# Design review: a nanobody against bacterial thioredoxin

An exposed tryptophan, just ahead of the active-site cysteines, is the landmark of this site on bacterial thioredoxin. The binder is a nanobody, and numbering runs sequentially along each chain rather than by an antibody scheme. All structures and outcomes here are computed predictions, and real binding may differ.

Target sequence: MISTSDANFEAEVLQSDVPVLVDFWAEWCGPCKMIAPILDEIAGEFEGRVKVAKLNIDENSTTPPKYGVRGIPTLMLFKNGEVDATQVGALSKSQLVNFLNDNL

Starting nanobody: QLQLVESGGGLVQPGGSLRLSCEASGFFYSIIPNGWYRQAPGKQRELVAYILSDGSTKYADSVKGRFTISRDNAKNTVYLQMNSLRPEDTAIYYCAKGDEDYSGRVTIYWGKGTPVTVSS

Predicted complex (target, then binder):
Amino acid sequence: MISTSDANFEAEVLQSDVPVLVDFWAEWCGPCKMIAPILDEIAGEFEGRVKVAKLNIDENSTTPPKYGVRGIPTLMLFKNGEVDATQVGALSKSQLVNFLNDNL
Amino acid sequence: QLQLVESGGGLVQPGGSLRLSCEASGFFYSIIPNGWYRQAPGKQRELVAYILSDGSTKYADSVKGRFTISRDNAKNTVYLQMNSLRPEDTAIYYCAKGDEDYSGRVTIYWGKGTPVTVSS
Repeated sequence: MISTSDANFEAEVLQSDVPVLVDFWAEWCGPCKMIAPILDEIAGEFEGRVKVAKLNIDENSTTPPKYGVRGIPTLMLFKNGEVDATQVGALSKSQLVNFLNDNL
Repeated sequence: QLQLVESGGGLVQPGGSLRLSCEASGFFYSIIPNGWYRQAPGKQRELVAYILSDGSTKYADSVKGRFTISRDNAKNTVYLQMNSLRPEDTAIYYCAKGDEDYSGRVTIYWGKGTPVTVSS
């Protein structure tokens, strides 16, 4: 799983040739930490089909408001520089896999 | 619904101290406060400090050793003790609280802010 930031979001997410699933999170967010290991598993299982990235909203204050992030965890699937699908809240692994299969 | 009210801001000389308070009211799904954030004119809002339910704390490097976050659970209040204030600490200070719902979504609630000016 890749860490992204306000500084590299354009290059790493918007200009990616591979779809990017971005996890908006914070260290104080219990549900965010609960899904983190699931996202690590997904990153390995979907290697080559999707890149999984995370963006810490406390360290990066520009990007979250730009995409209307008001709750966390928020998972946004980016394709060709645009938001393709969004999920908010903690998901099970099967729900995450279904989300990706439905939108990739 | 959650309401957050900050108080304790004002004008203070460099080297001075202020104590900010944030009183929370309304329904909480989670009892976990709370961060303090600040926004200086023309700058982005930045994290100052947060405190977790287990009492652990984190501080921005720029305020470590000068600011202390604490809480009084009986009053639903979180404090920021600011010592050795500098002109660069001038900002509007915001209290924030995450509130977790049953779907595992944490919504961030913000107070209206309390201005702090550090000036000679």

At the start, the binder's Tyr50 and Leu52 in CDR2 and Val106 and Ile108 in CDR3 surround target Trp28. CDR3 also makes backbone hydrogen bonds to target Ile72 and Ala90, while the framework meets target Asp58, Ser61 and Thr62. Each step mutates the running best, initially this starting nanobody.

## CDR3 and the tryptophan

Step 1 combines G104V, R105Q and I108W. Binder Gly104 bonds to the backbone of target Ala90, Arg105 rests on target Val88, and Ile108 lies against target Trp28. The trio makes for a far worse predicted binder and is dropped. The variant cannot be placed reliably on the target, so no single mutation can be blamed.

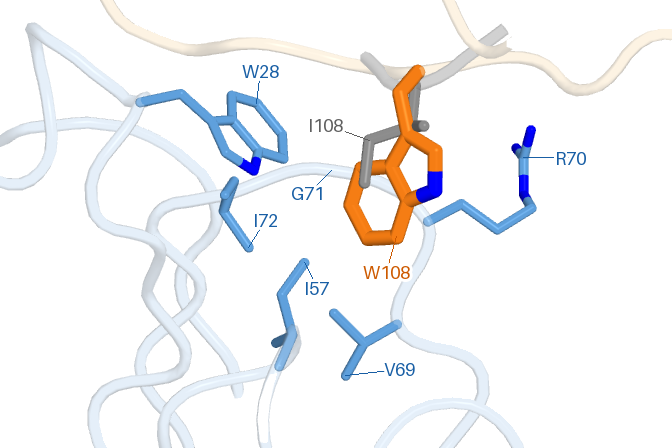
I108W near target Trp28, Arg70 and Ile72, with the old side chain gray, the new one orange and target residues blue. The close-ups each come from a single predicted structure, whose polar contacts are dashed; the text goes by what most predictions agree on, which may be fewer bonds.

Step 2 tries R105Q alone, changing the arginine on target Val88. It is predicted to match the running best, which stays in place. Glutamine still meets Val88, though binder Val106 stops packing against target Ile72. The charge seems dispensable, which suggests that the loss in step 1 involves the other mutations.

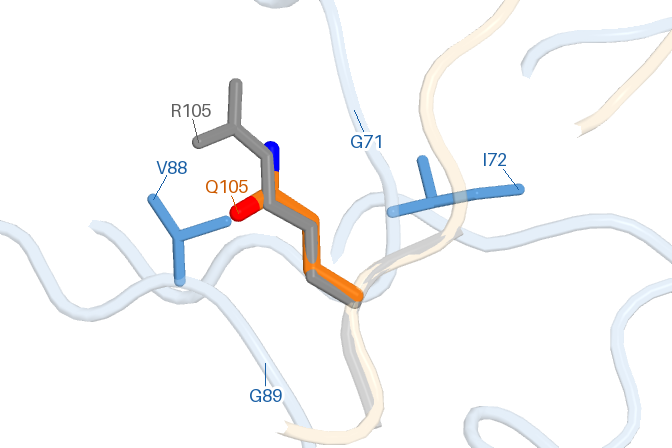
R105Q beside target Gly71, Ile72, Val88 and Gly89.

Step 3, E100R, reverses the charge of a CDR3 residue lying against target Pro31. The modeled complex suggests looser binding, so glutamate stays. Arginine keeps the proline contact; a positive charge may be less welcome here, but the contacts do not explain the loss.

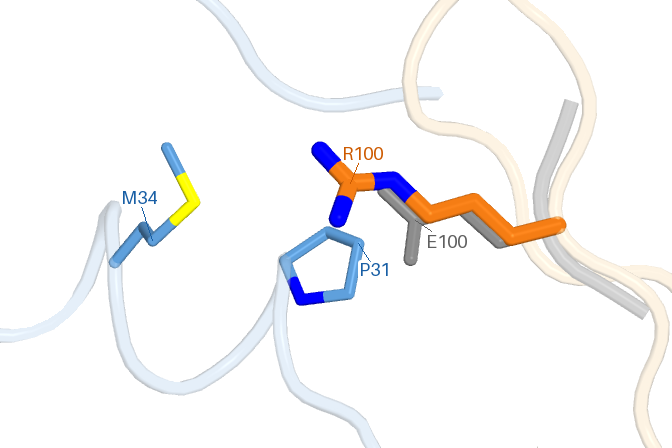
E100R beside target Pro31 and Met34.

Step 4 brings G98V, G104S and I108G into CDR3. Binder Gly98 grazes target Trp28, Ile108 presses against it, and Gly104 bonds to target Ala90. The result is a far worse predicted binder, which is set aside. No dependable pose emerges. Crowding where the glycines sit and the loss of isoleucine's packing are both plausible causes.

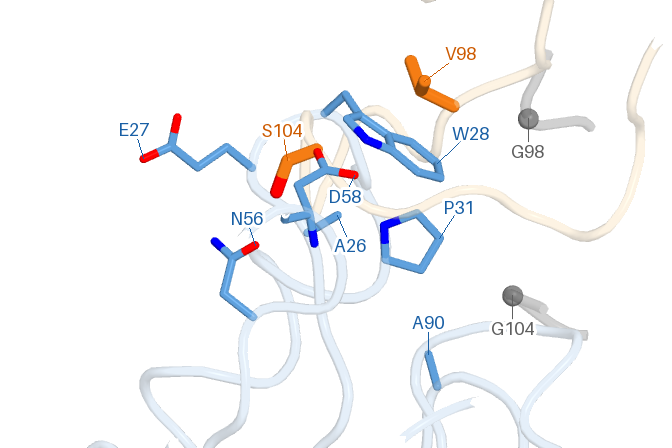
G104S and G98V laid onto the earlier design's pose, with target Trp28, Pro31 and Ala90.

Step 5 combines Y50M, G98L and V106T around target Trp28, which binder Tyr50 contacts and Gly98 only brushes. Binder Val106 nestles among target Trp28, Cys29, Pro31 and Ile72, bonding to the backbone of the last. The set is predicted to fall far below the running best and is discarded. Its placement is too uncertain to read contacts from, though reshaping several sides of the tryptophan's pocket may spoil the fit.

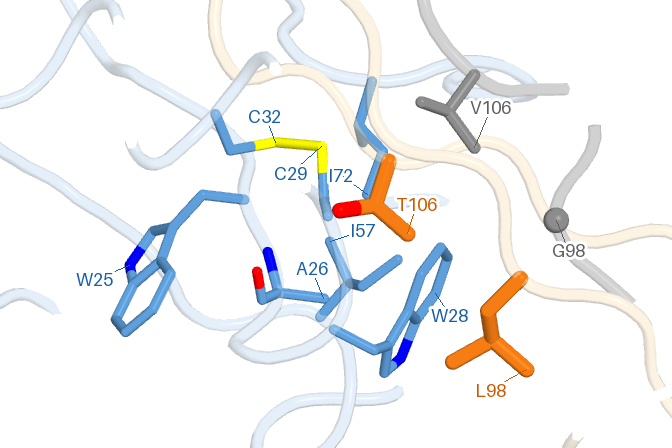
V106T and G98L laid onto the earlier design's pose, with target Trp28, Cys29 and Ile72.

## The CDR2 and CDR3 sides of the site

Step 6, Y50K, replaces the CDR2 ring that lies against target Trp28. Modeled binding weakens, and tyrosine stays. Lysine only skims target Glu27 and Asp58, while binder Ile32 comes onto target Trp28 and binder Ile108 onto target Ile72. A flexible, charged chain is probably a poor substitute for an aromatic surface beside the indole.

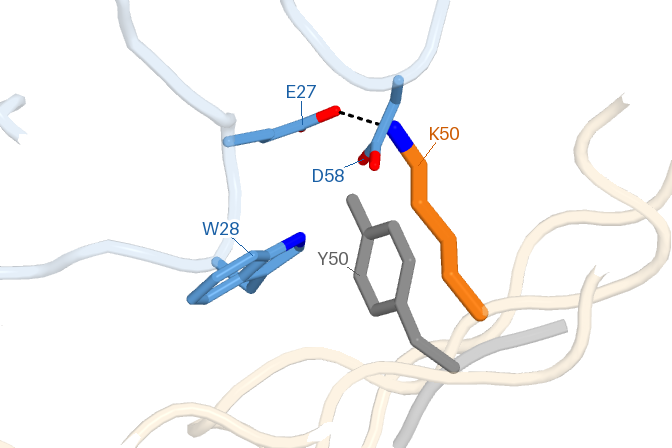
Y50K with target Glu27, Trp28 and Asp58.

Step 7, R105G, removes the side chain resting on target Val88. This makes for an essentially unchanged binder in the prediction, and it is not adopted. Glycine has only faint contact with target Pro31, Ile72, Pro73 and Gly89, and binder Val106 again loses its packing against Ile72. Arginine apparently contributes little overall.

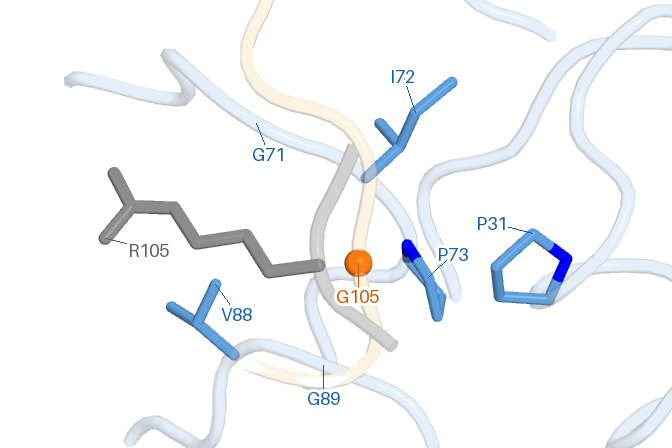
R105G with target Pro31, Ile72, Pro73, Val88 and Gly89.

Step 8 isolates G98L, at the glycine just within reach of target Trp28. It is predicted to underperform the running best and is dropped. Leucine does pack against the tryptophan, but binder Val106 no longer does so against target Ile72. Neutral mutations lose that contact too, so it cannot be the whole explanation; the added bulk may strain the base of CDR3.

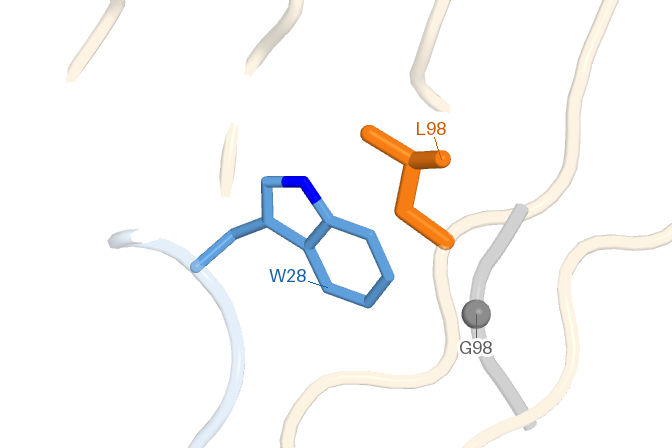
G98L beside target Trp28.

Step 9 combines S103Q, V106M and T107Y. Binder Ser103 lightly touches target Gly89 and Ala90, Thr107 grazes target Arg70 and Gly71, and Val106 fills the space between target Trp28, Cys29, Pro31 and Ile72. The modeled complex suggests much looser binding, so none is kept.

Methionine retains valine's contacts, tyrosine settles against target Arg70 and Gly71, and glutamine stays peripheral. Binder Lys58 gains a salt bridge to target Glu59 and binder Arg105 reaches target Gly89, while binder Gln44 loses its hydrogen bond to target Thr62. These contacts do not account for so large a drop.

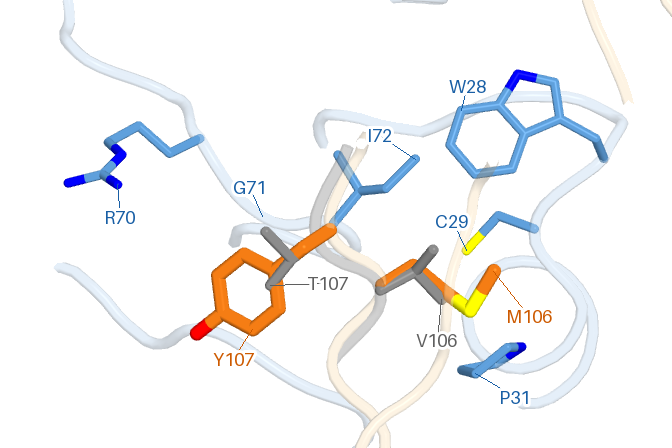
V106M and T107Y with target Trp28, Pro31, Arg70, Gly71 and Ile72.

Step 10, G98I, returns to the glycine at the edge of target Trp28. It makes for a far worse predicted binder, and glycine stays. No reliable pose is found. Isoleucine branches closer to the backbone than leucine does, which may be even harder to accommodate in a tight space.

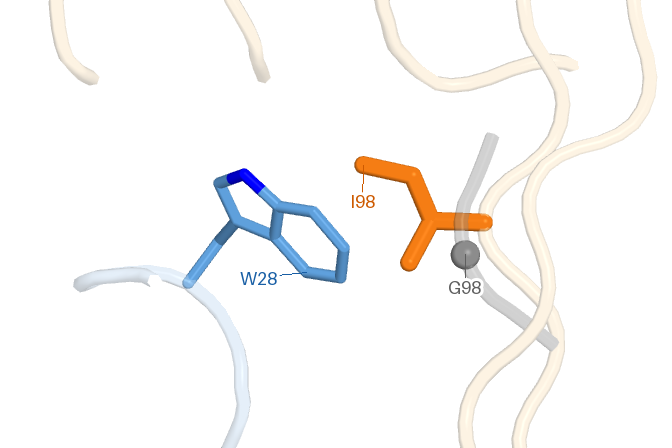
G98I beside target Trp28.

## The target surface from Gly71 to Val88

Step 11, R105Y, puts an aromatic ring in place of the arginine on target Val88. It is predicted to outperform the running best by a wide margin and is carried forward. Tyrosine keeps the Val88 contact, packs against target Gly71 and Ile72, and hydrogen-bonds to the Gly71 backbone, although binder Val106 gives up its packing against Ile72. The ring probably spans the two target segments with its hydroxyl as an anchor, something arginine, glutamine and glycine do not achieve.

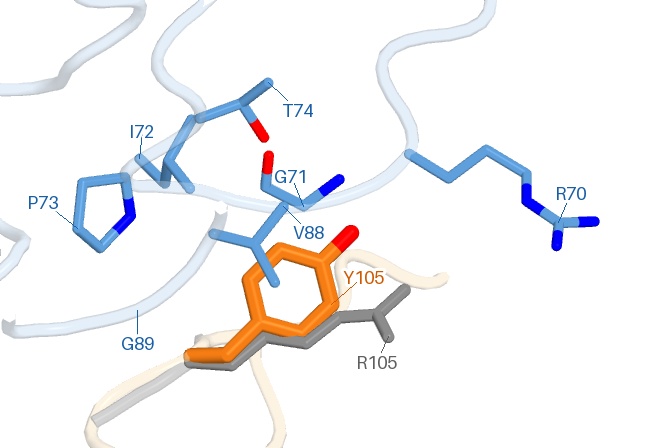
R105Y with target Gly71, Ile72, Pro73 and Val88.

Step 12, Y105I, exchanges that ring, with its contacts to target Gly71, Ile72 and Val88, for a branched aliphatic chain. Modeled binding loosens, so tyrosine stays. Isoleucine reaches only Val88. Binder Pro33 loses its packing against target Trp28, and binder Ser103 its backbone bond to target Ala90, both present in the running best. New contacts from binder Val106 to target Cys29 and binder Ile108 to target Ile72 do not compensate. Hydrophobicity alone seems insufficient here.

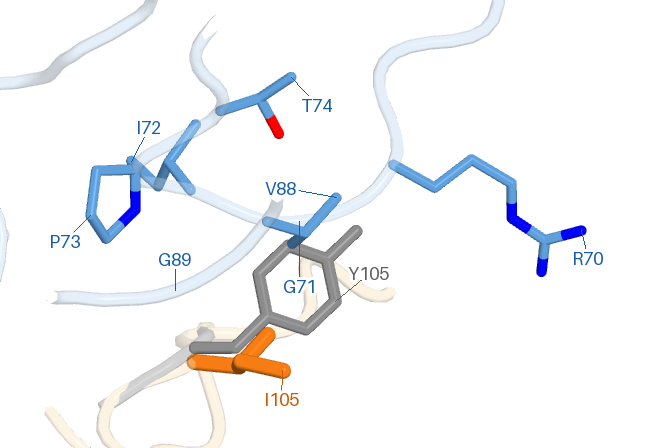
Y105I with target Gly71, Ile72 and Val88.

## The active-site rim and the CDR3 backbone

Step 13, Y50F, removes the hydroxyl from the CDR2 tyrosine against target Trp28. The predicted binder is about as good as before, and tyrosine is retained. Phenylalanine lies against target Glu27 and Trp28, and binder Lys58 forms a salt bridge with Glu27. Taken with Y50K, this suggests that the ring matters more than the hydroxyl.

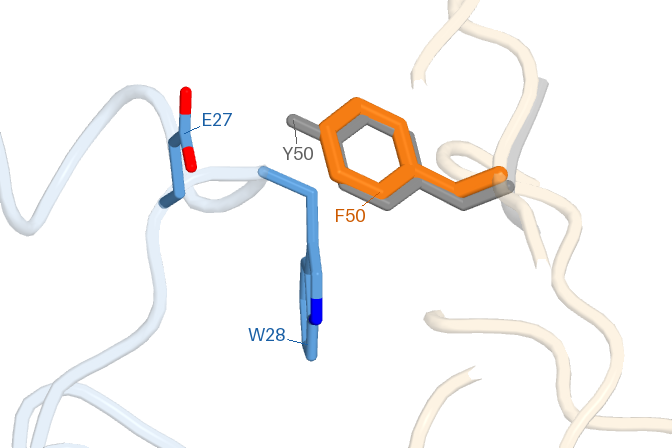
Y50F with target Glu27 and Trp28.

Step 14 combines K58Y, S103T and Y105V. Binder Lys58 in CDR2 brushes target Glu27, Ser103 bonds to the backbone of target Ala90, and Tyr105 spans target Gly71, Ile72 and Val88. The set is predicted to trail the running best badly and is discarded. The new Tyr58 finds no stable partner, Thr103 only grazes target Gly89 and Ala90, and Val105 touches target Gly71 and Val88 without the hydrogen bond. Losing Tyr105 probably contributes, given step 12, but the effects are not separated.

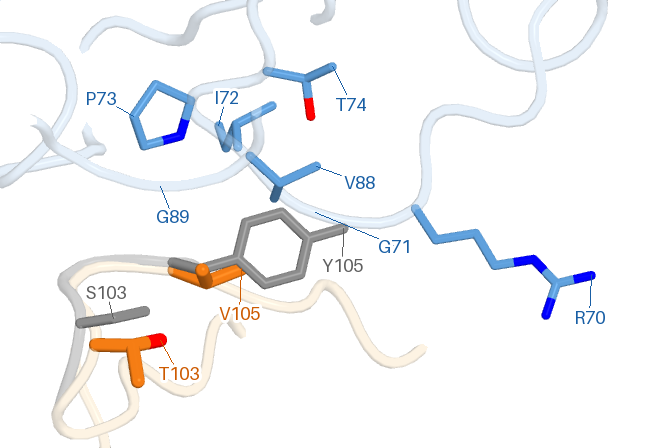
Y105V and S103T with target Gly71, Ile72, Val88 and Gly89.

Step 15 joins P33M, E100L and S103T. Binder Pro33 in CDR1 sits against target Trp28, Glu100 against target Pro31, and Ser103 pairs with the backbone of target Ala90. The modeled complex suggests much tighter binding, and this becomes the running best.

Each new residue keeps its predecessor's contact, while binder Ile32 joins the packing around target Trp28 and Tyr105 extends to target Gly89. Leucine may suit the nonpolar proline better than glutamate, and methionine may mold to the indole, but no mutation can be credited alone. S103T also appears in step 14, so its own value is unclear.

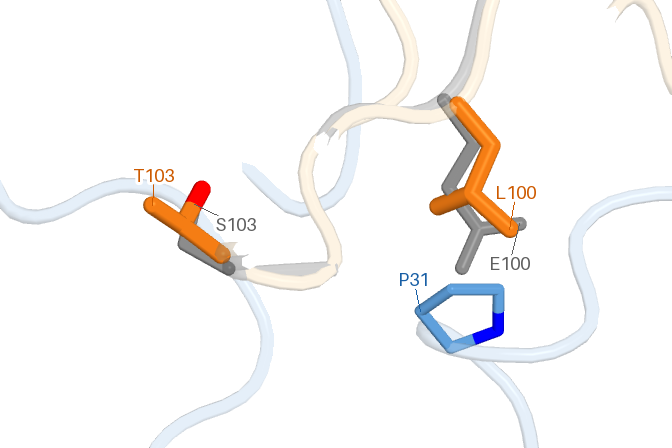
S103T and E100L, with target Pro31.

Step 16 combines Y105H, V106D and T107D. Binder Tyr105 covers target Gly71, Ile72, Val88 and Gly89; Val106 contacts target Trp28 and Pro31; and Thr107 skims target Arg70 and Gly71. Together the mutations make for a far worse predicted binder and are not kept. Histidine retains only Val88 and Gly89. Asp106 keeps Trp28 and the backbone bond to target Ile72 but leaves Pro31, and binder Thr103 and Gly104 lose their bonds to target Ala90. A carboxylate in a nonpolar niche, along with the missing tyrosine anchor, may unseat the loop.

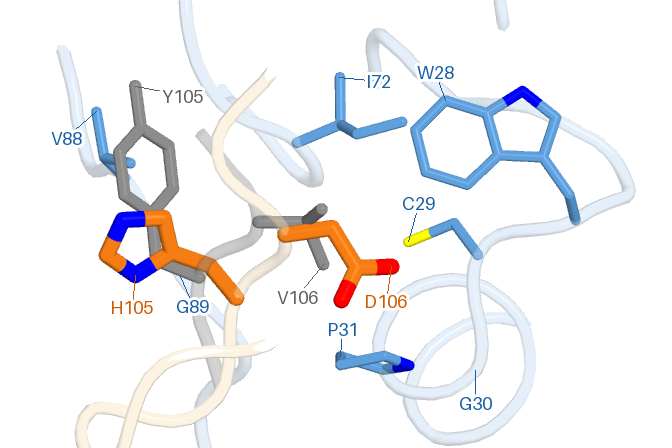
Y105H and V106D with target Trp28, Pro31, Ile72, Val88 and Gly89.

## The whole interface

The best design overall comes from step 15. It carries P33M, E100L, S103T and R105Y, has a confidently modeled interface, and is predicted to bind far better than the starting nanobody.

Final nanobody: QLQLVESGGGLVQPGGSLRLSCEASGFFYSIIMNGWYRQAPGKQRELVAYILSDGSTKYADSVKGRFTISRDNAKNTVYLQMNSLRPEDTAIYYCAKGDLDYTGYVTIYWGKGTPVTVSS

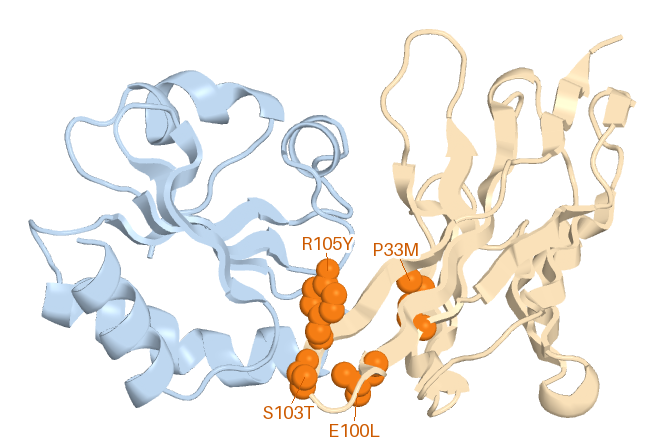
The final complex, with the target pale blue, the binder pale orange and the side chains that differ from the start as orange spheres.

The predictions favor a largely nonpolar enclosure for target Trp28, built from binder Ile32, Met33, Leu52, Val106, Ile108 and an aromatic ring at position 50, where tyrosine and phenylalanine serve alike. Binder Leu100 and Val106 cover target Pro31, though Met33, Leu100 and Thr103 are supported only as a group. The clearest single gain is tyrosine at binder position 105, bridging target Gly71 and Val88.

Backbone hydrogen bonds hold CDR3 in the model, from binder Thr103 and Gly104 to target Ala90, Val106 to target Ile72, and Ile108 to target Arg70. Framework Tyr37, Gln44 and Arg45 bond to target Asp58, Asp6 and Ser61 respectively, and remain untested by mutation.

On the binder, the predictions disfavor bulk at Gly98, lysine at 50, arginine at 100 and an aliphatic replacement for Tyr105. Mutations at Gly104, Val106, Thr107 and Ile108 appear only in combinations that fare much worse, so keeping those residues is the cautious choice until each is examined alone.